# Minibinder design against Cryptococcus glucosamine 6-phosphate N-acetyltransferase

The target was glucosamine 6-phosphate N-acetyltransferase from Cryptococcus.

Target sequence: MASHNLDLLFDPSIIPAPVQDSLGDDLYLRPLASTDFSRGHFELLSVLTVAPTQSPSAYKDIFDEMKAAGNVYFTIVIVHRQTDQLVACGSLIVERKFLRNAGLVGHIEDIAVSKSMQGRKLGLKIINTLEDVGRARGCYKIILDCSDKNIPFYEKCGFKHKEFQMVRYMAEPADGRVQTPSKL

Starting binder sequence: SPPSEKEKADLRELIAALKEQLGRLEKKLAEAKEMLKKTGDEKKYKPLQAALRSFMEVTRKFIAQAEKRLAQ

A model of the two together, with the target as the first chain:
């Protein structure tokens, strides 16, 4: 009954069936569910940066917004069956362009793997699955941004270092948090 | 800067939900310990206990971070 009654972000049929076979019996992969807050989604994301602080009701609102966009947000998760906790996740965001014959570009974001699952290549499995989703969606390329330390990892995944990210931080809302100064 | 009243309300809801999640993990850990005692199946239940302890540790850290923010 793992995903039987779940409200999923997108139709799981776009995910290649063989992906599940590669995970072993203790794990399964599916689209994000609206209830994954209760399966440790924010805890998993906290390995990347400052822990998210949205409420469960705000989580549901954000999920509904992403789902309503249709064919844009493809967040996948890997679930540990016995604990019902998320152990890996990643997102593909699909950008429609007029350029490149009305092309589609997939953006990989927010790849996270639980410390309890390090060494099982779950990050690679997430990346490969998102590439397959992007291919099935019709993306002509997949891009991402990463820190310098992760460049060798993504090069092993088949990515090439092409461009530099330029960032400009907007002002925080009235309750400003710690801000990182922008410098070159 | 201190959290707004809206952010405080959101943090309280978040903390309550995380504590409920921690409770579910604690229950699963107790069940796994009992099953090990009953079955002796170390290959099944020792890794499960280790995974549950790891998830509980992360959940506790997340609660602590949210509580610290709430107290600002």
């Amino acid at each position: 009954m793992a995903s039987h009654n779940l409200d999923l972000l997108f139709d799981p049929s776009i995910i290649p069936a063989p992906v599940q076979d590669s995970l072993g019996d203790d794990l399964y992969l599916r689209p994000l569910a609206s209830t994954d807050f209760s399966r440790g989604h924010f805890e998993l994301l906290s390995v990347l940066t400052v822990a998210p602080t949205q409420s469960p009701s705000a989580y549901k609102d954000i999920f509904d917004e992403m789902k309503a966009a249709g064919n844009v947000y493809f967040t996948i998760v890997i679930v540990h069956r016995q604990t019902d906790q998320l152990v890996a996740c990643g997102s593909l965001i699909v950008e429609r362009k007029f350029l490149r014959n009305a092309g589609l570009v997939g953006h990989i974001e927010d790849i996270a793997v639980s410390k309890s699952m390090q060494g099982r290549k779950l990050g690679l499995k997430i990346i490969n699955t998102l590439e397959d989703v992007g291919r099935a969606r019709g993306c002509y390329k997949i891009i991402l941004d990463c820190s310098d330390k992760n460049i060798p990892f993504y090069e092993k995944c088949g990515f090439k270092h092409k461009e530099f990210q330029m960032v400009r931080y907007m002002a925080e809302p009235a309750d400003g948090r710690v801000q990182t100064p922008s410098k070159l | 800067s201190p959290p707004s009243e809206k952010e405080k309300a959101d943090l309280r809801e978040l903390i309550a939900a995380l504590k409920e999640q921690l409770g579910r993990l604690e229950k699963k850990l107790a069940e796994a310990k009992e099953m090990l005692k009953k079955t002796g199946d170390e290959k099944k239940y020792k890794p499960l206990q280790a995974a549950l302890r790891s998830f509980m540790e992360v959940t506790r850290k997340f609660i602590a971070q949210a509580e610290k923010r709430l107290a600002q």

All structures and binding effects described here were predicted by computation, and none was measured.

## 1. Leu48→Asp

With Leu48→Asp in the binder's second helix, the variant ranked worse than the starting design. Leucine had rested against Gln82 in a target loop, and aspartate did the same without forming a hydrogen bond. The change probably traded useful nonpolar surface for a charge that was costly to shield from water and found no partner.

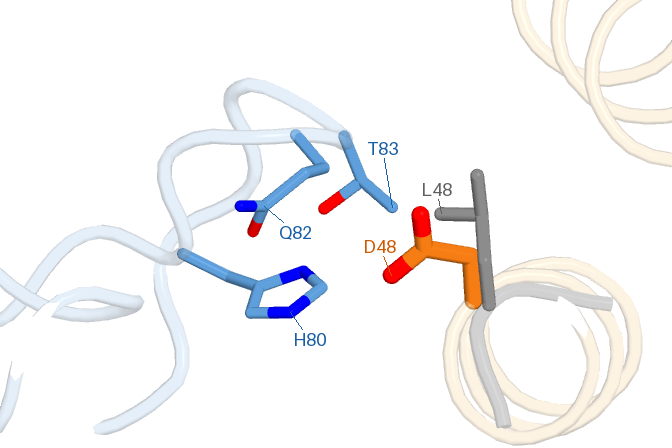
The Leu48→Asp change near His80, Gln82 and Thr83, with the old side chain in gray, the new one in orange and target residues in blue. Each close-up shows one of several predicted models, with close polar atoms joined by dashes; a bond that most other predictions lack is treated as absent in the text.

## 2. Ala17→Leu

The predicted effect of Ala17→Leu, in the first helix, was negative. Alanine had sat against the target's Phe37. Leucine kept that contact and reached Pro56, but the binder's Glu13 lost its hydrogen bonds to the target's Ser57. Although a larger hydrophobic group might seem to suit a phenylalanine and a proline, it may have been too bulky for the helix to sit as closely as before.

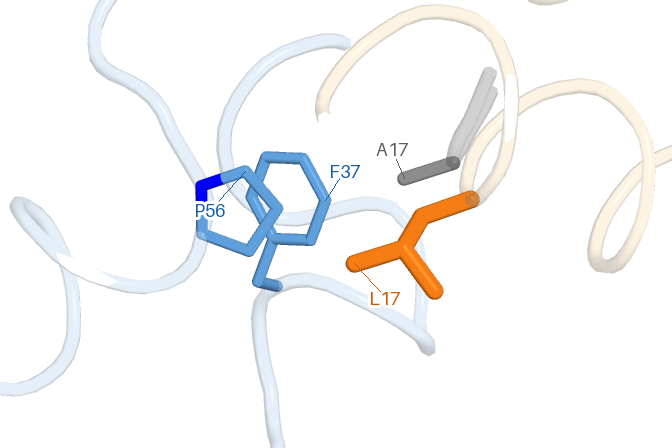
The Ala17→Leu change beside the target's Phe37 and Pro56.

## 3. Ala51→Leu

Ala51→Leu, in the binder's second helix, improved the modelled interface. Alanine had made no consistent contact with the target, whereas leucine extended to His80 on a target strand. The longer side chain likely filled empty space and covered part of the histidine ring. This variant became the best design so far.

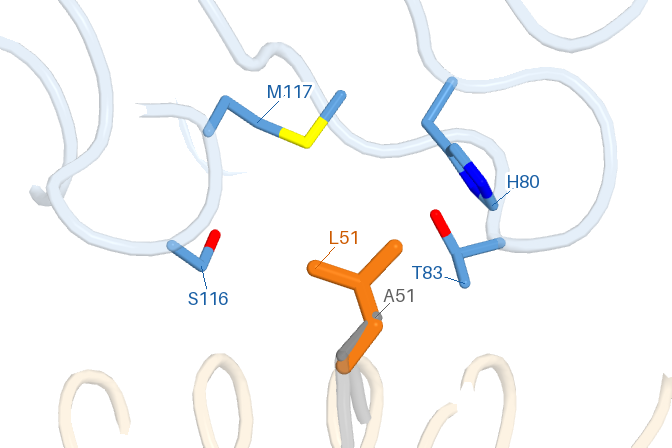
The Ala51→Leu change among the target's His80, Thr83, Ser116 and Met117.

## 4. Gln21→His

Gln21→His, in the first helix, was predicted to be tolerated, ranking about level with the best design so far. Histidine reproduced glutamine's hydrogen bonds to the target's Glu43 and Gln85 and also packed against Gln85, consistent with both side chains being able to donate and accept hydrogen bonds.

Elsewhere, the binder's Leu51 gained contact with the target's Met117, while Glu13 lost its hydrogen bonds to the target's Ser55 and Ser57. Those bonds therefore seemed dispensable, and their loss may not have been the main problem with Leu17. Gln21 was kept.

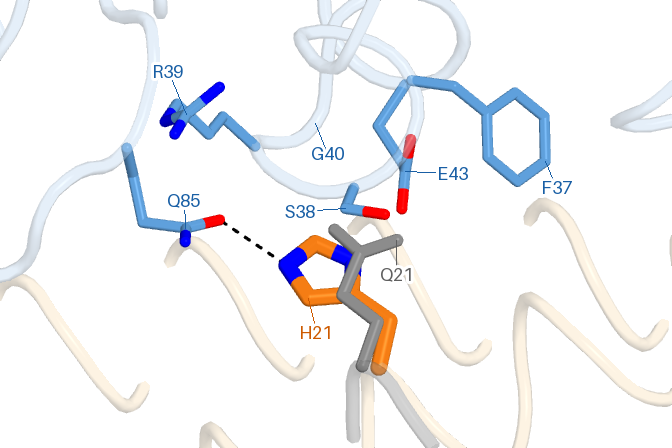
The Gln21→His change with the target's Ser38, Gly40, Glu43 and Gln85.

## 5. Val58→Thr

Val58→Thr left the ranking essentially unchanged. Both residues lay against the target's Glu43 from the second helix, and the binder's Leu51 again picked up the target's Met117. Threonine has nearly the shape of valine, and its hydroxyl made no hydrogen bond to the glutamate, so shape appeared to be what this position supplied. Valine stayed.

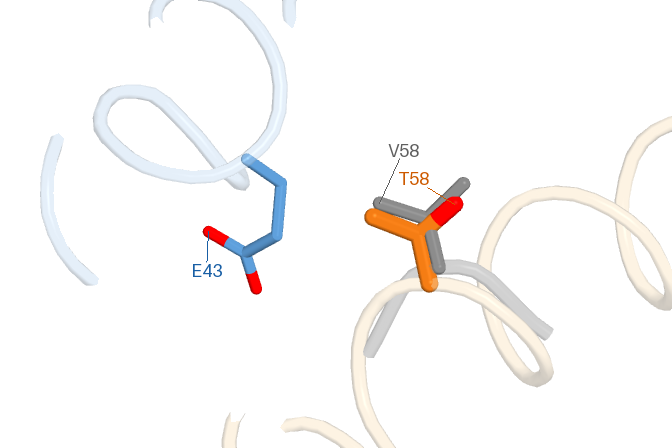
The Val58→Thr change next to the target's Glu43.

## 6. Phe55→Leu

Phe55→Leu produced a large predicted loss. From the second helix, phenylalanine had spanned the target's Thr83, Gln85 and Val87, and leucine retained only Gln85. The binder's Glu13 also lost its hydrogen bond to the target's Ser55. The broad, flat ring apparently covered this strand and its adjoining loop in a way that a smaller, branched side chain could not, despite being hydrophobic too.

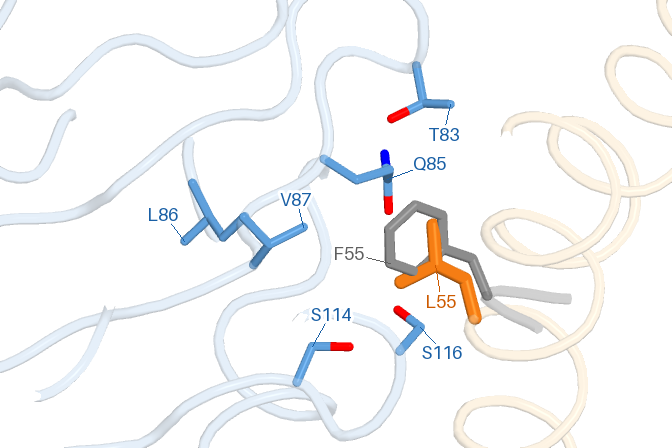
The Phe55→Leu change with the target's Thr83, Gln85, Leu86 and Val87.

## 7. Leu51→Val

The modelled interface deteriorated with Leu51→Val. Valine touched the target's Met117 but gave up leucine's contact with His80. Since alanine had also ranked below leucine, the position seemed to need reach, and valine's weaker preference for helices may have added to the cost. Leu51 remained.

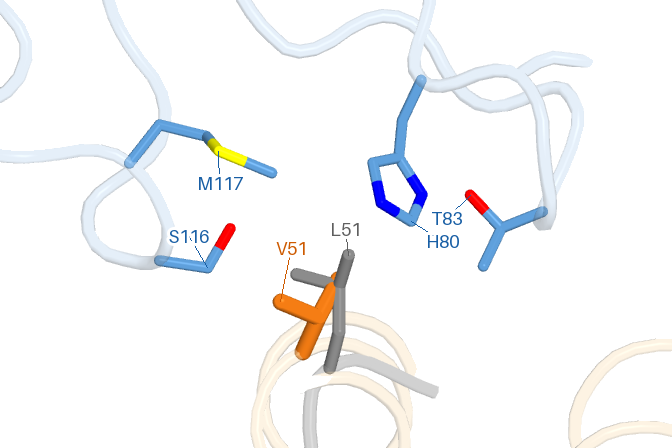
The Leu51→Val change near the target's His80 and Met117.

## 8. Gln21→Lys

Gln21→Lys was predicted to be damaging. Lysine formed a salt bridge with the target's Glu43, in place of glutamine's hydrogen bonds to both Glu43 and Gln85. The binder's Arg24 also lost its hydrogen bond to the backbone of the target's Ser38. Pairing opposite charges apparently did not repay the cost of drawing them out of water and losing the link to Gln85, which histidine had preserved.

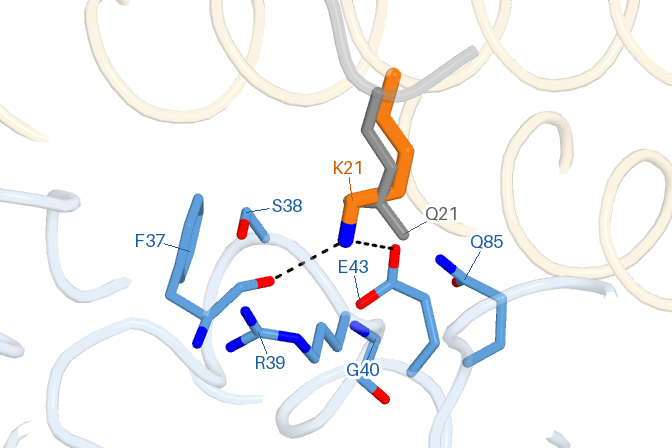
The Gln21→Lys change with the target's Ser38, Glu43 and Gln85.

## 9. Phe55→Tyr

Phe55→Tyr brought a predicted gain. Where phenylalanine had packed on the target's Thr83, Gln85 and Val87, tyrosine lay against Glu43, Leu44 and Gln85 and hydrogen-bonded to the backbone of Leu86. The hydroxyl plausibly anchored the ring between the target's helix and strand.

Other contacts shifted with it. The binder's Ala17 reached the target's Pro56, Leu18 met Phe37, and Lys28 bonded to the backbone of Gln82. Meanwhile, the binder's Gln21 lost its bond to Glu43, Leu48 left Gln82, and Leu51 left His80. The benefit may thus have included a small reseating of both helices. Tyr55 joined Leu51 in the best design so far.

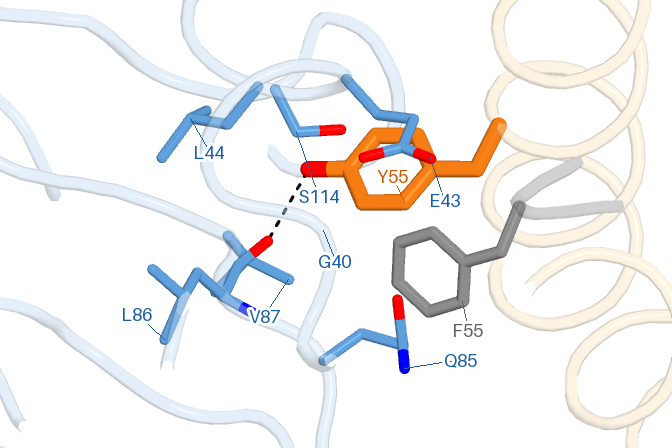
The Phe55→Tyr change among the target's Glu43, Leu44, Gln85, Leu86 and Val87.

## 10. Leu48→Gln

Leu48→Gln ranked better than the best design so far. By this stage leucine was resting on the target's His80 and Thr83. Glutamine kept both contacts and added a hydrogen bond to Gln82, and the binder's Tyr55 gained contact with the target's Gly40.

A neutral amide on a longer arm seemed to suit this polar loop, offering both packing and a bond that the short, charged aspartate had not made, although aspartate was tried in an earlier design. Gln48 was carried forward.

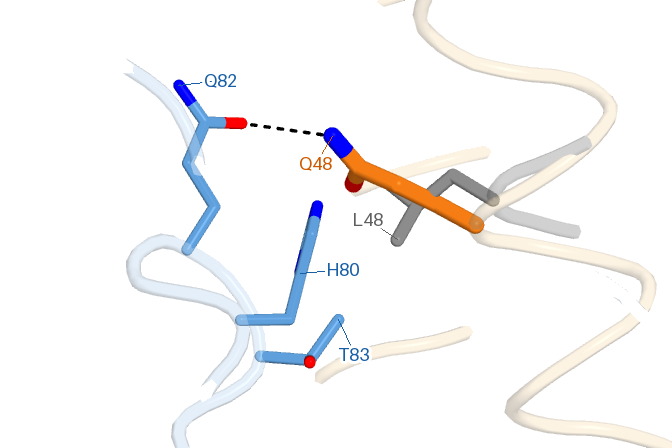
The Leu48→Gln change beside the target's His80, Gln82 and Thr83.

## 11. Leu14→Ser

The predicted effect of Leu14→Ser, in the first helix, was neutral. Leucine had packed against the target's Phe37, Thr53 and Ser55, while serine instead hydrogen-bonded to the backbone of Ser55. The binder's Arg24 lost its bond to the side chain of the target's Ser38. The new polar contact may have offset the lost packing, or this position may simply have contributed little. Leucine was retained.

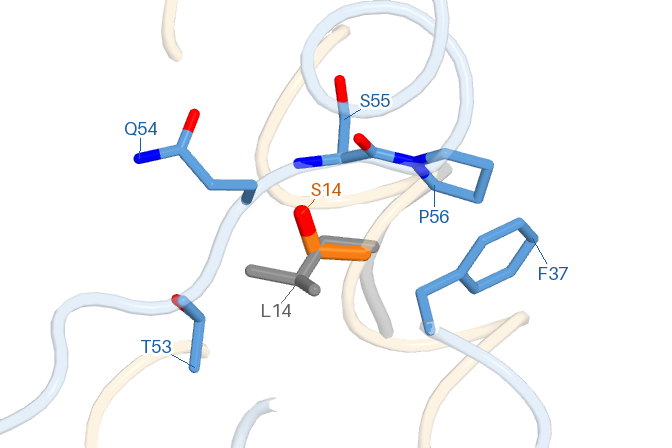
The Leu14→Ser change with the target's Phe37, Thr53 and Ser55.

## 12. Gln21→Glu

Gln21→Glu resulted in a predicted loss. Glutamine had been hydrogen-bonded to the target's Gln85, but glutamate only grazed Ser38, Gly40, Glu43 and Gln85. The binder's Arg24 also came away from the target's Ser38 entirely. Glutamate lacks the amide's hydrogen-bond donor and was probably repelled by Glu43. Taken with the lysine and histidine variants, this suggested a preference for a neutral polar residue able to bond to Gln85.

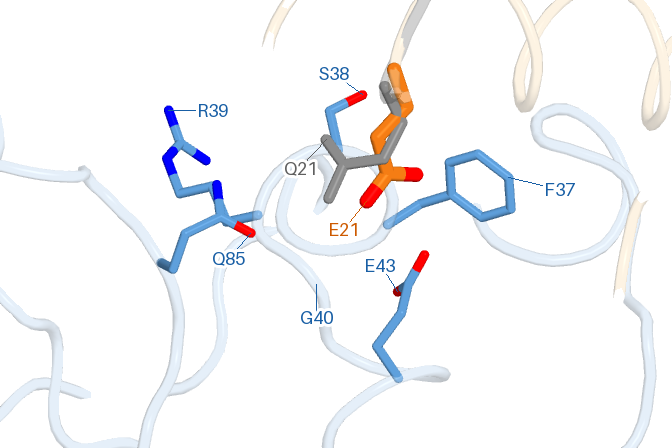
The Gln21→Glu change near the target's Ser38, Gly40, Glu43 and Gln85.

## 13. Arg24→Thr

Arg24→Thr, in the first helix, ranked about the same as the best design so far. Arginine had packed on the target's Ser38 and hydrogen-bonded to its backbone and side chain, whereas threonine made no lasting contact. Such bonds from a long, flexible side chain may gain little over bonds to water. This also made the lost Arg24 contacts an unlikely explanation for the charged variants at position 21. Arginine stayed.

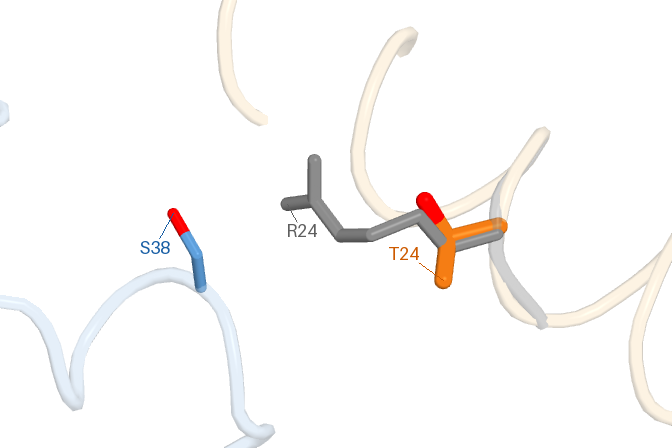
The Arg24→Thr change beside the target's Ser38.

## 14. Lys44→Ser

Lys44→Ser, in the second helix, made no appreciable difference to the prediction. Lysine had only brushed the target's Gln82, and serine had no persistent contact. The position appeared to lie beyond the useful edge of the interface, and the change was not adopted.

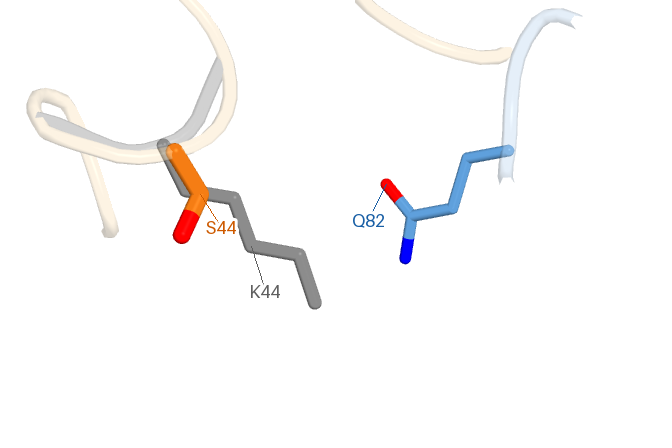
The Lys44→Ser change near the target's Gln82.

## 15. Lys28→Asn

With Lys28→Asn in the first helix, the modelled interface held level. Both side chains packed on the target's Thr83, and the hydrogen bond moved from the backbone of Gln82 to that of Thr83. The loop seemed to accept either polar side chain, with no need for a positive charge. Lysine was kept.

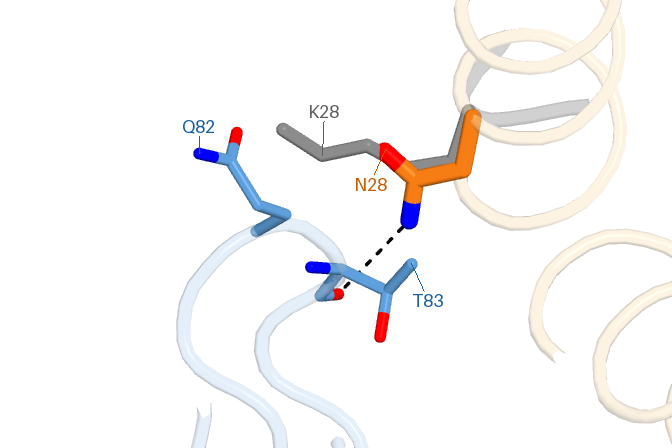
The Lys28→Asn change with the target's Gln82 and Thr83.

## 16. Leu18→Tyr

Leu18→Tyr, also in the first helix, was predicted to be tolerated without benefit. Tyrosine packed on the target's Phe37 as leucine had, and the binder's Arg24 lost its bond to the side chain of the target's Ser38. There was apparently room for the ring, but it found no additional partner. Leu18 remained.

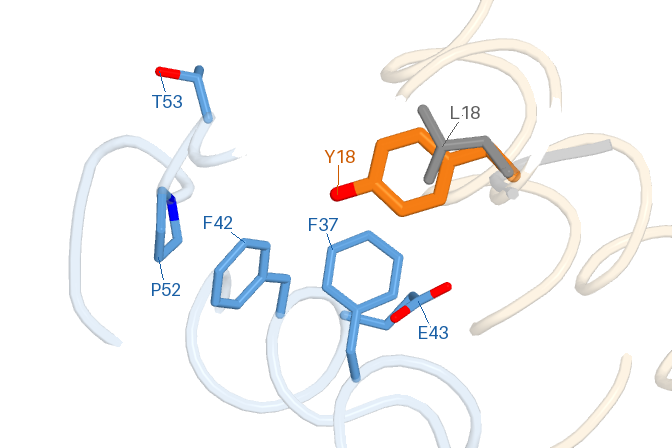
The Leu18→Tyr change with the target's Phe37, Phe42 and Glu43.

## 17. Tyr55→Phe

Tyr55→Phe, which restored the original residue with Gln48 now present, ranked worse. The ring still touched the target's Gly40, Glu43 and Gln85, but lost the Leu44 contact and the hydrogen bond to the Leu86 backbone.

Elsewhere, the binder's Gln21 switched its hydrogen bond from the target's Gln85 to Glu43 and packed on Ser38, and Leu51 met Thr83. The binder's Leu14 left the target's Ser55, and Arg24 lost its bond to the Ser38 backbone. Because the variant removed only a hydroxyl, it supported that group as the source of tyrosine's predicted advantage. Tyr55 was kept.

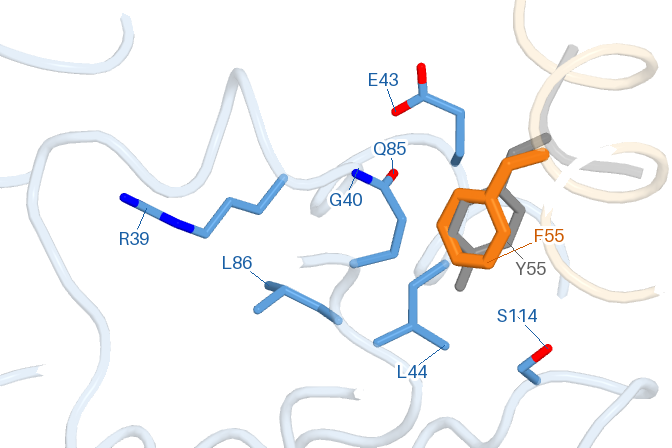
The Tyr55→Phe change among the target's Gly40, Glu43, Leu44, Gln85 and Leu86.

## The final design and what the target favored

The best design overall came from variant 10 and carried Leu48→Gln, Ala51→Leu and Phe55→Tyr, all in the second helix. It ranked far better than the starting design, and its interface was predicted with confidence.

Final binder sequence: SPPSEKEKADLRELIAALKEQLGRLEKKLAEAKEMLKKTGDEKKYKPQQALLRSYMEVTRKFIAQAEKRLAQ

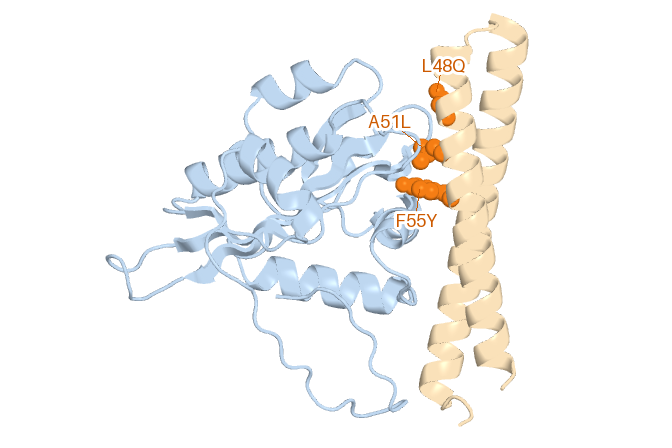
The final complex, with the target in pale blue, the binder in pale orange and the side chains that differ from the start as orange spheres.

The predictions favored, above all, an aromatic residue at binder position 55, preferably tyrosine, packed against the target's Gly40, Glu43, Leu44 and Gln85 and bonded to the Leu86 backbone. Position 51 favored a hydrophobic side chain with leucine's reach, although its partner shifted from the target's His80 to Val87 in the final model. Positions 48 and 21 favored neutral hydrogen-bonding residues: glutamine at 48 for the target's Gln82, and glutamine or histidine at 21 for its Gln85. Position 17 favored small alanine against the target's Phe37 and Pro56.

Binder positions 14, 18, 24, 28, 44 and 58 each accepted the one substitution tried. Glu13, Leu25, Leu52, Thr59 and Phe62 also contacted the target in the final model but were never varied, so their preferences remained unknown. The predictions argued against leucine at 55 or 17, a shorter side chain at 51, aspartate at 48, and either charge at 21, even one that formed a salt bridge with the target's Glu43.